The starting design is a 63-residue minibinder that lays two helices against its target, a response regulator transcription factor from the Terrabacteria group (the target sequence may be just one domain).

Target: MGARILLVEDDPLIVESLTELLVCEGYSVATASTQRDAIERALGDGACRLVLLDISLADGNGFAVCSAVKAERPEVPVIFLTASDDEFNTVTGLTMGADDYVAKPFRPRELLARIAAALRRAQPERRALRLGPLAI

Starting design: SKNLSPAEKKAIVDEPVRKFIEGMKEQYAKYGPKSMSPAEKAAQIAEDAANYRDSLQHYYNKQ

Structure prediction before any mutation:
């Protein structure tokens, strides 16, 4: 069973191609095309393990989605998809606690590698030192 | 059962690869660097599409 990824993107051709790429790699994919839907799915879906997030959404921007996820489920990594020349949004996203970013147009191998790395860092075993009692 | 012929295995990846290429072309049209030539864009898309086709082939060979 692959990790569940929430893909937040409003361009349907990009959604379709990314969904197929991710499914081919063994991930389970849910999608959202608006800020409001993305927040609802990210916080309402206990199985969500990573959010892949376009900064530029029609009803807002990805920073609000990232802030909401990190406030309620900080263990879930957030990776931004950004325009390649959007340095300001890249710095702002990392300052707000995003785990990484990938510029558009993305290279699939790079995107997949960054997703895998973020999931490895978020694994419960790597976080066990900060969790409660370990005696059982 | 999942005993696809070689022709069926090849055909099952053709449509996903076509959609991938179409999506990548749209990304380069919307977000591609102005300094990247059309030939450079086409070369990167072709390389990524070939890699994606290989990944799909491995995926369906395991099914």
């Amino acid at each position: 069973m692959g990790a569940r990824i929430l893909l937040v993107e409003d361009d349907p051709l990009i959604v379709e191609s990314l969904t197929e790429l991710l499914v081919c790699e063994g991930y389970s994919v849910a999608t959202a095309s608006t800020q409001r839907d993305a927040i609802e799915r990210a916080l309402g879906d206990g199985a969500c393990r990573l959010v892949l997030l376009d900064i530029s959404l029609a009803d807002g921007n990805g920073f609000a989605v990232c802030s909401a996820v990190k406030a309620e489920r900080p263990e879930v990594p957030v990776i931004f998809l950004t325009a390649s020349d959007d340095e300001f949004n890249t710095v702002t996203g990392l300052t707000m606690g995003a785990d990484d970013y990938v510029a558009k147009p993305f290279r699939p191998r790079e995107l997949l590698a960054r997703i895998a790395a973020a999931l490895r860092r978020a694994q419960p075993e790597r976080r066990a030192l900060r969790l409660g009692p370990l005696a059982i | 059962s999942k005993n696809l012929s070689p022709a069926e295995k090849k055909a099952i990846v053709d449509e996903p690869v076509r959609k991938f290429i179409e999506g990548m072309k749209e990304q380069y049209a919307k977000y591609g660097p102005k300094s990247m030539s059309p030939a450079e864009k086409a070369a990167q898309i072709a390389e990524d599409a070939a890699n994606y086709r290989d990944s799909l082939q491995h995926y369906y060979n395991k099914q």

Helix 1 rests on the target's L13, I14 and P108 and on the stretch from K104 to F106, forming salt bridges with its D11 and E16. Helix 2 offers acidic and polar side chains to the target's R107 and R109, then covers its L21 and C24 with bulkier ones.

All structures and outcomes here come from computational prediction, not measurement. Each mutant is compared with the parent, the best design so far, and edit positions always refer to the binder.

Q: Is S to D at position 55, in helix 2, predicted to gain or lose affinity?

A: It is predicted to lose affinity. S55 only grazes the target's C24 and E25, and the mutant has no reliable pose. An acid near E25 may be unwelcome in this parent, which is kept.

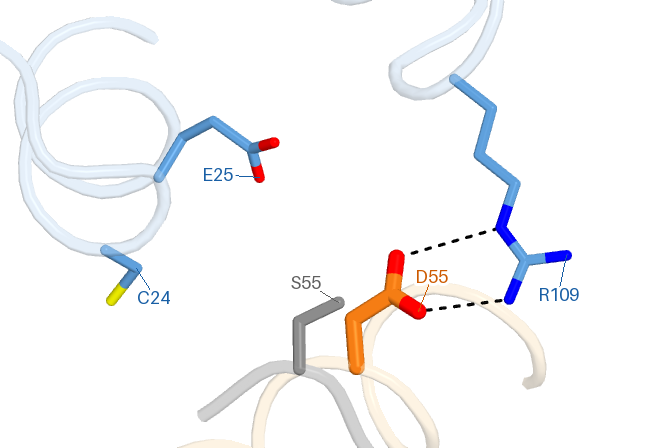
S to D at position 55, with the old side chain in gray, the new one in orange and the target's C24, E25 and R109 in blue. Dashes in these pictures mark polar contacts in a single prediction; the description keeps to bonds found in a majority of the models.

Q: Are P to I at position 16, Q to A at 27 and S to A at 55 together an upgrade?

A: No, they are a predicted downgrade. P16 and S55 touch the target lightly, but Q27, in helix 1, lies against its I14, P105 and F106. Alanine's shorter reach could explain why no clear pose emerges, though the edits are not separated.

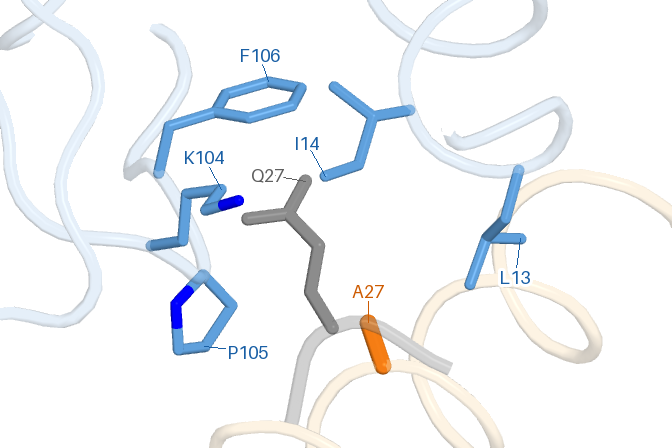
Q to A at position 27, with the target's I14, P105 and F106.

Q: What verdict would you give G to V at position 23, in helix 1?

A: Favourable; predicted binding goes up. Glycine hardly reaches the target's L13 and S17, whereas valine packs against L13. That hydrophobic contact apparently outweighs losing the contacts of E26, Q27 and K30 with the target's L13, F106 and D11, respectively. This mutant becomes the parent.

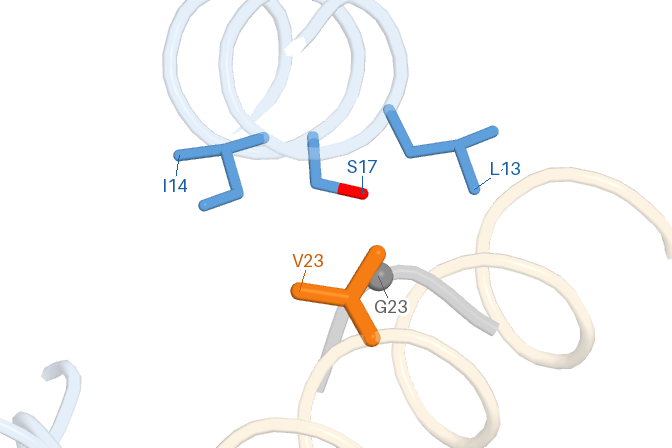
G to V at position 23, with the target's L13, I14 and S17.

Q: Does combining Q to E at position 27, N to D at 51 and S to D at 55 gain or lose affinity?

A: It gains predicted affinity. In helix 2, N51 merely leans on the target's R109, whereas D51 and D55 form salt bridges with it. E27 keeps the contact with the target's P105 and adds I14, but sits near the like-charged D11. Pairing with the arginine plausibly drives the gain, and the earlier loss with D55 suggests that context matters. All three edits carry forward.

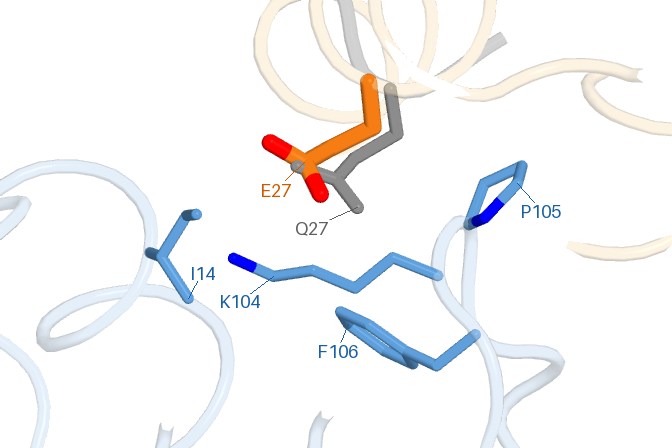
Q to E at position 27, with the target's I14, K104 and P105.

Q: Are P to M at position 16, Q to L at 44 and D to W at 48 an upgrade?

A: No, the model predicts a downgrade. In the parent, P16 touches the target's E20, while Q44 and D48 in helix 2 hold its R107 by hydrogen bond and salt bridge. The replacements cannot pair with arginine that way, which may be why the binder moves. M16 lands on the target's A68, A71 and E72, W48 meets its N61, and L44 finds no lasting partner.

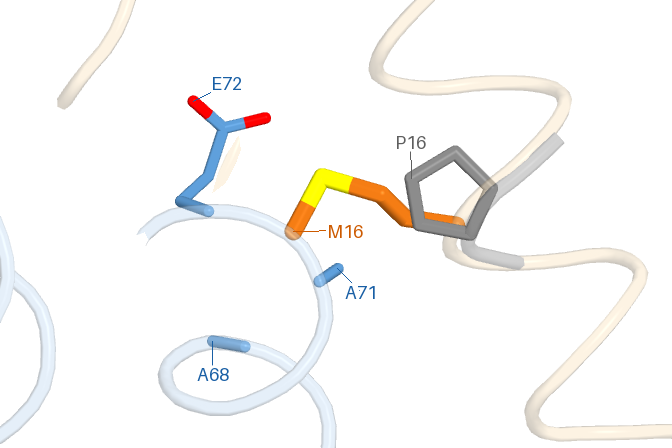
P to M at position 16 by the target's A68, A71 and E72, with the old binder laid onto the new pose.

Q: How would you judge P to H at position 16, K to F at 19 and D to P at 51?

A: Very unfavourable; predicted binding falls steeply, leaving no dependable pose. The edits remove the groups through which K19 and D51 pair with the target's E16 and R109. A proline within helix 2 may also distort it. The share due to H16 cannot be read from this mutant.

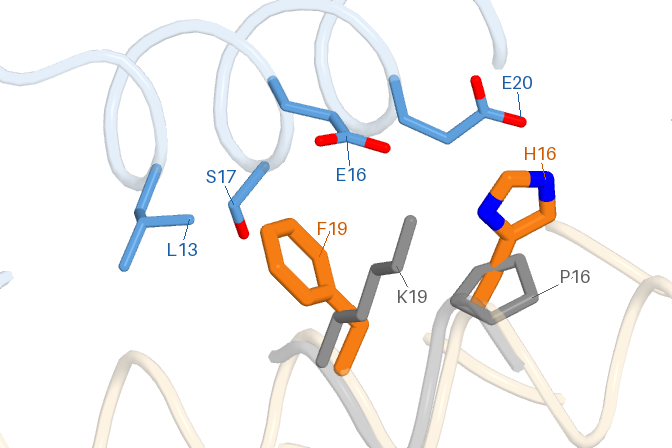
K to F at position 19 and P to H at 16, with the target's E16, S17 and E20.

Q: Does V to A at position 23 gain or lose affinity?

A: It loses a great deal of predicted affinity. Valine packs on the target's L13, but alanine ends up against its M96 in a different pose. Since this is the only edit, valine's extra bulk seems to help seat helix 1.

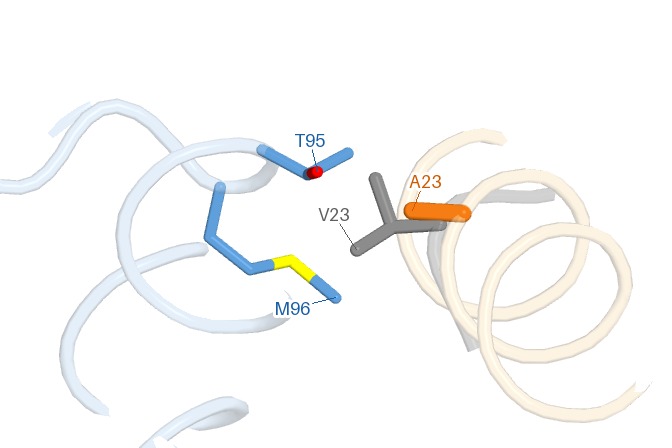
V to A at position 23 by the target's T95 and M96, with the old binder laid onto the new pose.

Q: Are E to R at position 27, Q to Y at 44 and Y to E at 59 an upgrade?

A: No, they are a large predicted downgrade, with no convincing pose. R27 might seem a better neighbour for the target's D11, but the mutant also replaces Q44, which hydrogen-bonds to the target's R107, and swaps the ring on its C24 for an acid. Any of these could be responsible.

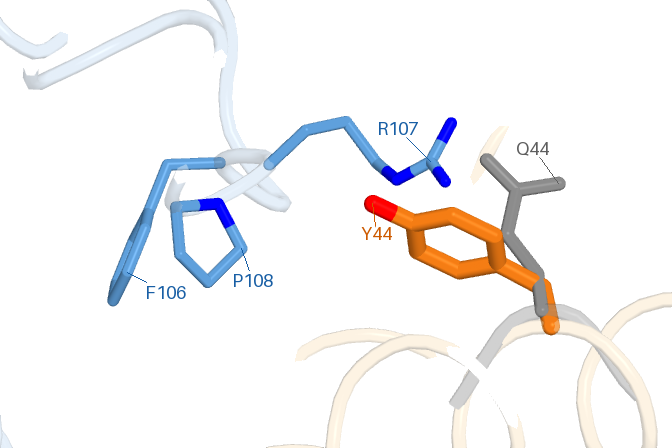
Q to Y at position 44 by the target's F106, R107 and P108, with the mutant laid onto the parent's pose.

Q: What is your verdict on Y to F at position 28, D to W at 48 and D to S at 51?

A: Unfavourable; modelled binding goes down. Y28 rests on the target's P105, while D48 and D51 pair with its R107 and R109. Losing both acids may be what lets the binder relocate. F28 now meets the target's F88, S51 hydrogen-bonds to its Q35, and W48 just brushes its N61.

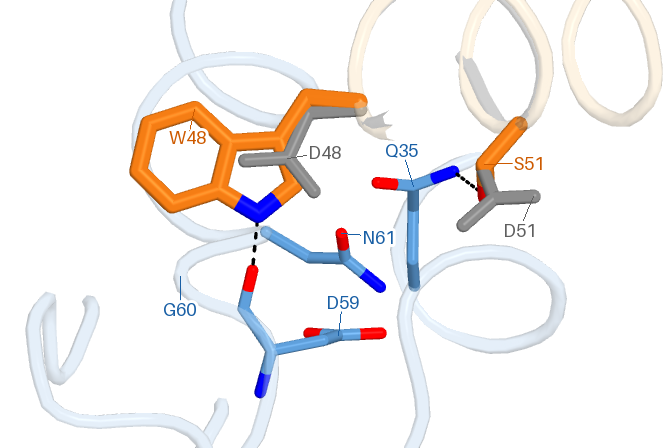
D to W at position 48 and D to S at 51 by the target's Q35 and N61, with the old binder laid onto the new pose.

Q: Do F to V at position 20, Y to N at 52 and Y to E at 60 gain or lose affinity?

A: Predicted affinity drops sharply, and the pose is uncertain. F20 covers the target's P108 and Y52 its L21, so smaller side chains probably leave these hydrophobic spots exposed. Y60 only skims the target's E20, where a glutamate could add repulsion.

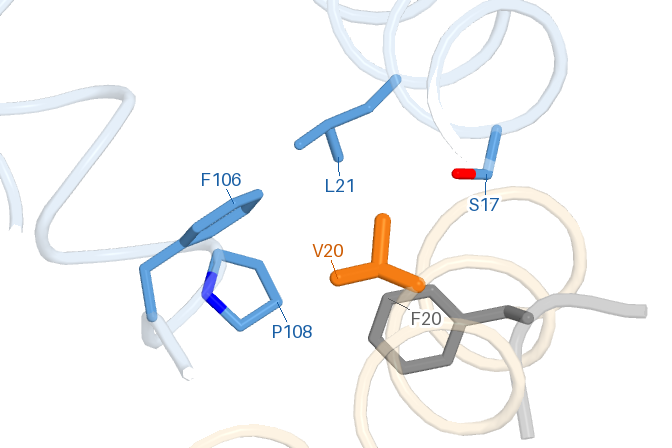
F to V at position 20, with the target's L21, F106 and P108.

Q: Are E to D at position 27, Y to F at 31 and Q to L at 44 an upgrade?

A: No, a large downgrade is predicted, and no pose stands out. D27 has less reach toward the target's I14 and P105. F31 drops the hydroxyl from the ring lying on the target's A83 and K104, and L44 cannot hydrogen-bond to its R107 by the side chain. These modest changes may add up.

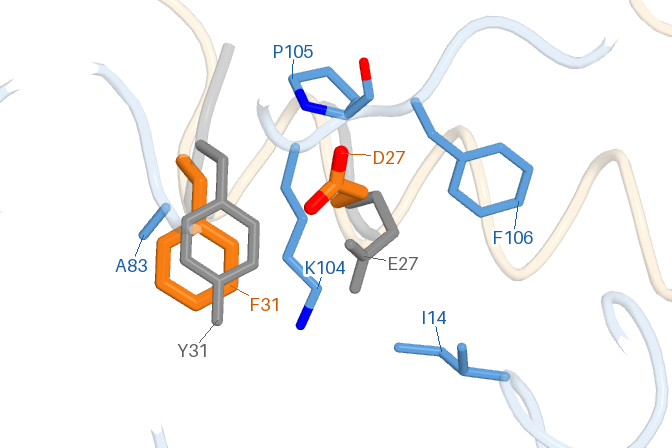
E to D at position 27 and Y to F at 31 by the target's I14, A83, K104 and P105, with the mutant laid onto the parent's pose.

Q: What verdict fits Y to K at position 28, Q to H at 44 and D to H at 48?

A: Strongly unfavourable; predicted binding goes well down, without a trustworthy pose. Lysine replaces the ring on the target's P105, and histidines replace the amide and acid holding its R107. Histidine is polar but lacks a negative charge, so it may be a poor substitute here.

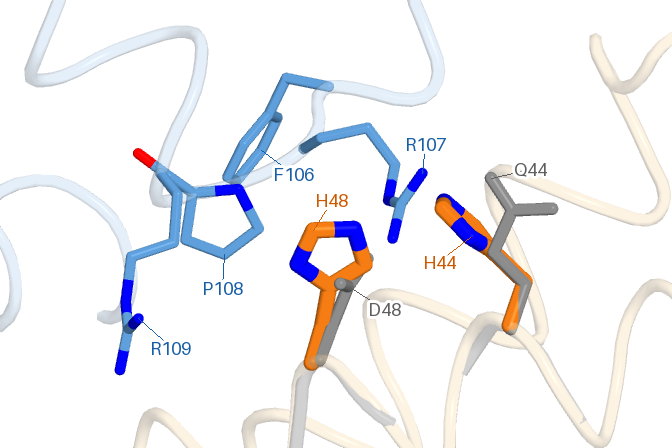
D to H at position 48 and Q to H at 44 by the target's R107, P108 and R109, with the mutant laid onto the parent's pose.

Q: Does E to M at position 47, in helix 2, gain or lose affinity?

A: It loses heavily in predicted affinity. E47 forms a salt bridge with the target's R107, and with neutral methionine the model cannot place the binder with confidence. This lone edit suggests that the parent depends on that charge.

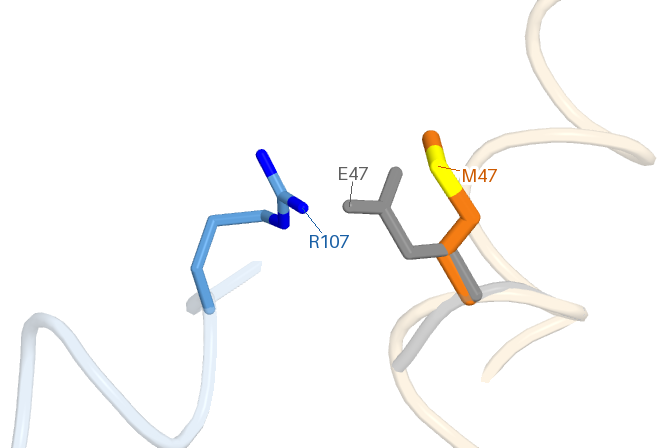
E to M at position 47 by the target's R107, with the mutant laid onto the parent's pose.

Q: Are E to F at position 27, G to W at 32 and Q to W at 44 an upgrade?

A: No, they are a steep predicted downgrade, with no settled pose. E27 and the loop residue G32 both lie by the target's P105, and Q44 lies against its R107. Large rings may crowd this stretch, and losing glycine may strain the binder's loop.

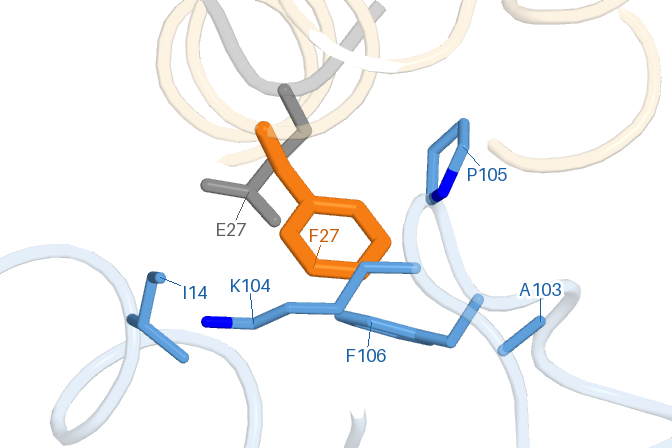
E to F at position 27 by the target's I14, P105 and F106, with the mutant laid onto the parent's pose.

Q: What verdict would you give P to H at position 16 alone?

A: Very favourable; predicted binding rises greatly. Histidine packs on the target's E20 just as proline does, so that contact does not explain the gain. Elsewhere, K19 settles against the target's E16 and Y52 hydrogen-bonds to the backbone of its S17. E27 leaves the target's D11 and I14, while D55 loses the bridge to its R109 and nears its E25.

Removing proline may relax helix 1, in which case the earlier losses with I, M and H here would reflect their companion edits. This mutant is the new parent.

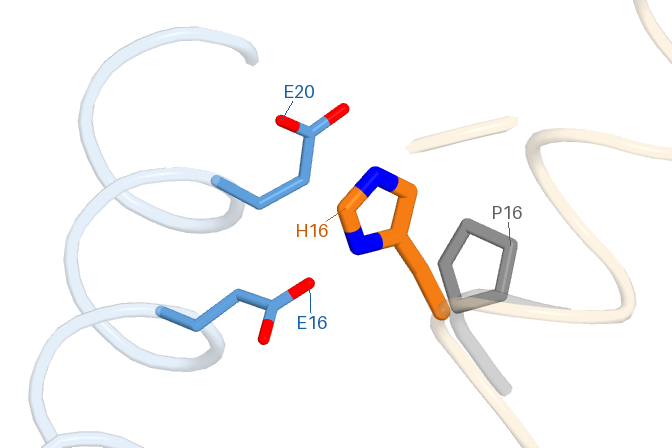
P to H at position 16, with the target's E16 and E20.

Q: Do Y to F at position 28, Y to L at 31 and Y to R at 59 gain or lose affinity?

A: A large loss of affinity is predicted. F28 still meets the target's P105 and R59 its C24, but L31 keeps only P105, giving up tyrosine's contacts with the target's A83 and K104. E27 also returns toward the target's D11. Reduced coverage at the end of helix 1 is a plausible cause.

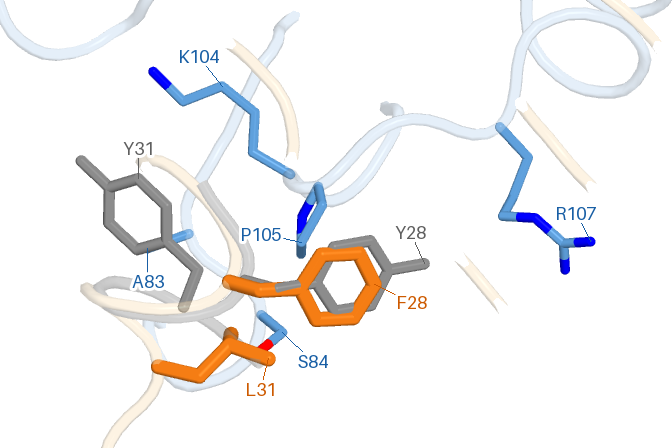
Y to L at position 31 and Y to F at 28, with the target's A83, K104 and P105.

Q: Are K to V at position 19, D to S at 48 and D to V at 55 an upgrade?

A: Yes, they are a predicted upgrade. D55 touches the target's L21 but sits near its acidic E25, whereas V55 removes that repulsion and nestles among the target's L21, C24 and L112. Y52 also gains packing on the target's S17.

In exchange, V19 gives up the salt bridge to the target's E16, S48 keeps its P108 but releases its R107, and Q44 no longer packs on that arginine. V55 is the likeliest benefit, although it is not tested alone. All three edits are kept.

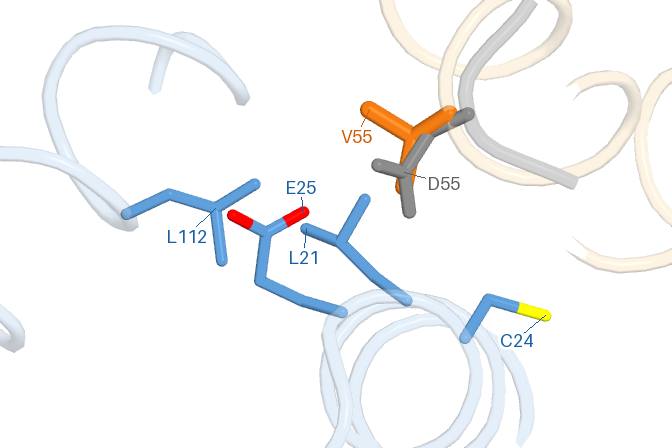
D to V at position 55, with the target's L21, C24, E25 and L112.

Q: How would you judge E to I at position 27, Y to F at 28 and H to R at 58?

A: Very unfavourable; computed binding drops a long way. I27 adds the target's I14 to its P105 contact, F28 stays on P105, and R58 bridges to the target's E25, where H58 has no steady partner. H16, E26 and K30 gain contacts too.

However, F20, M24 and Y31 lose their packing on the target's P108, F106 and P105, respectively. That central packing may matter more than the additions.

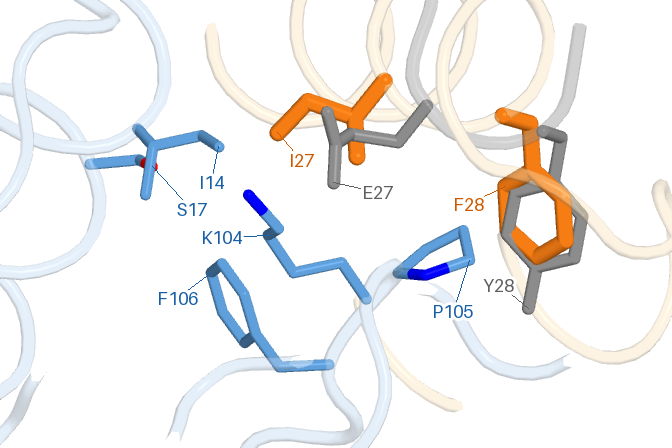
E to I at position 27 and Y to F at 28, with the target's I14, P105 and F106.

The best design overall is therefore the last parent, carrying H16, V19, V23, E27, S48, D51 and V55. It has a confidently modelled interface and is predicted to bind far better than the start.

Final design: SKNLSPAEKKAIVDEHVRVFIEVMKEEYAKYGPKSMSPAEKAAQIAESAADYRDVLQHYYNKQ

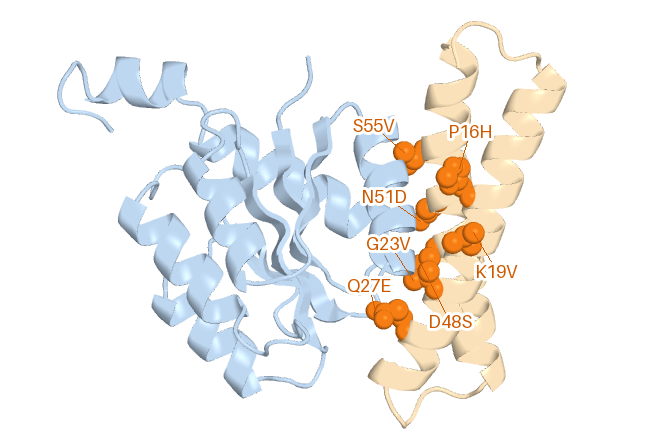
The final complex, with the target in pale blue, the binder in pale orange and the side chains that differ from the start as orange spheres.

The predictions favor a hydrophobic face on helix 1: V23 on the target's L13, and F20, M24, Y28 and Y31 along its K104 to P108 stretch. Histidine is preferred to proline at binder position 16, beside the target's E20. On helix 2, they favor nonpolar bulk from Y52, V55, L56 and Y59 over the patch formed by the target's L21, C24 and L112.

The target's arginines call for polar partners: Q44 for R107, and the acids D51 and D54 for R109. Binder E47 also seems worth keeping, although its salt bridge is not among the final contacts. The salt bridges from binder positions 19 and 48 appear expendable when V55 is present.

The predictions argue against alanine at binder position 23 and methionine at 47. More tentatively, since these edits come in groups, they discourage shrinking the interface rings, replacing Q44 or the tyrosine at 28, and putting proline into helix 2. New contacts at the rim do not appear to repay lost packing at the centre.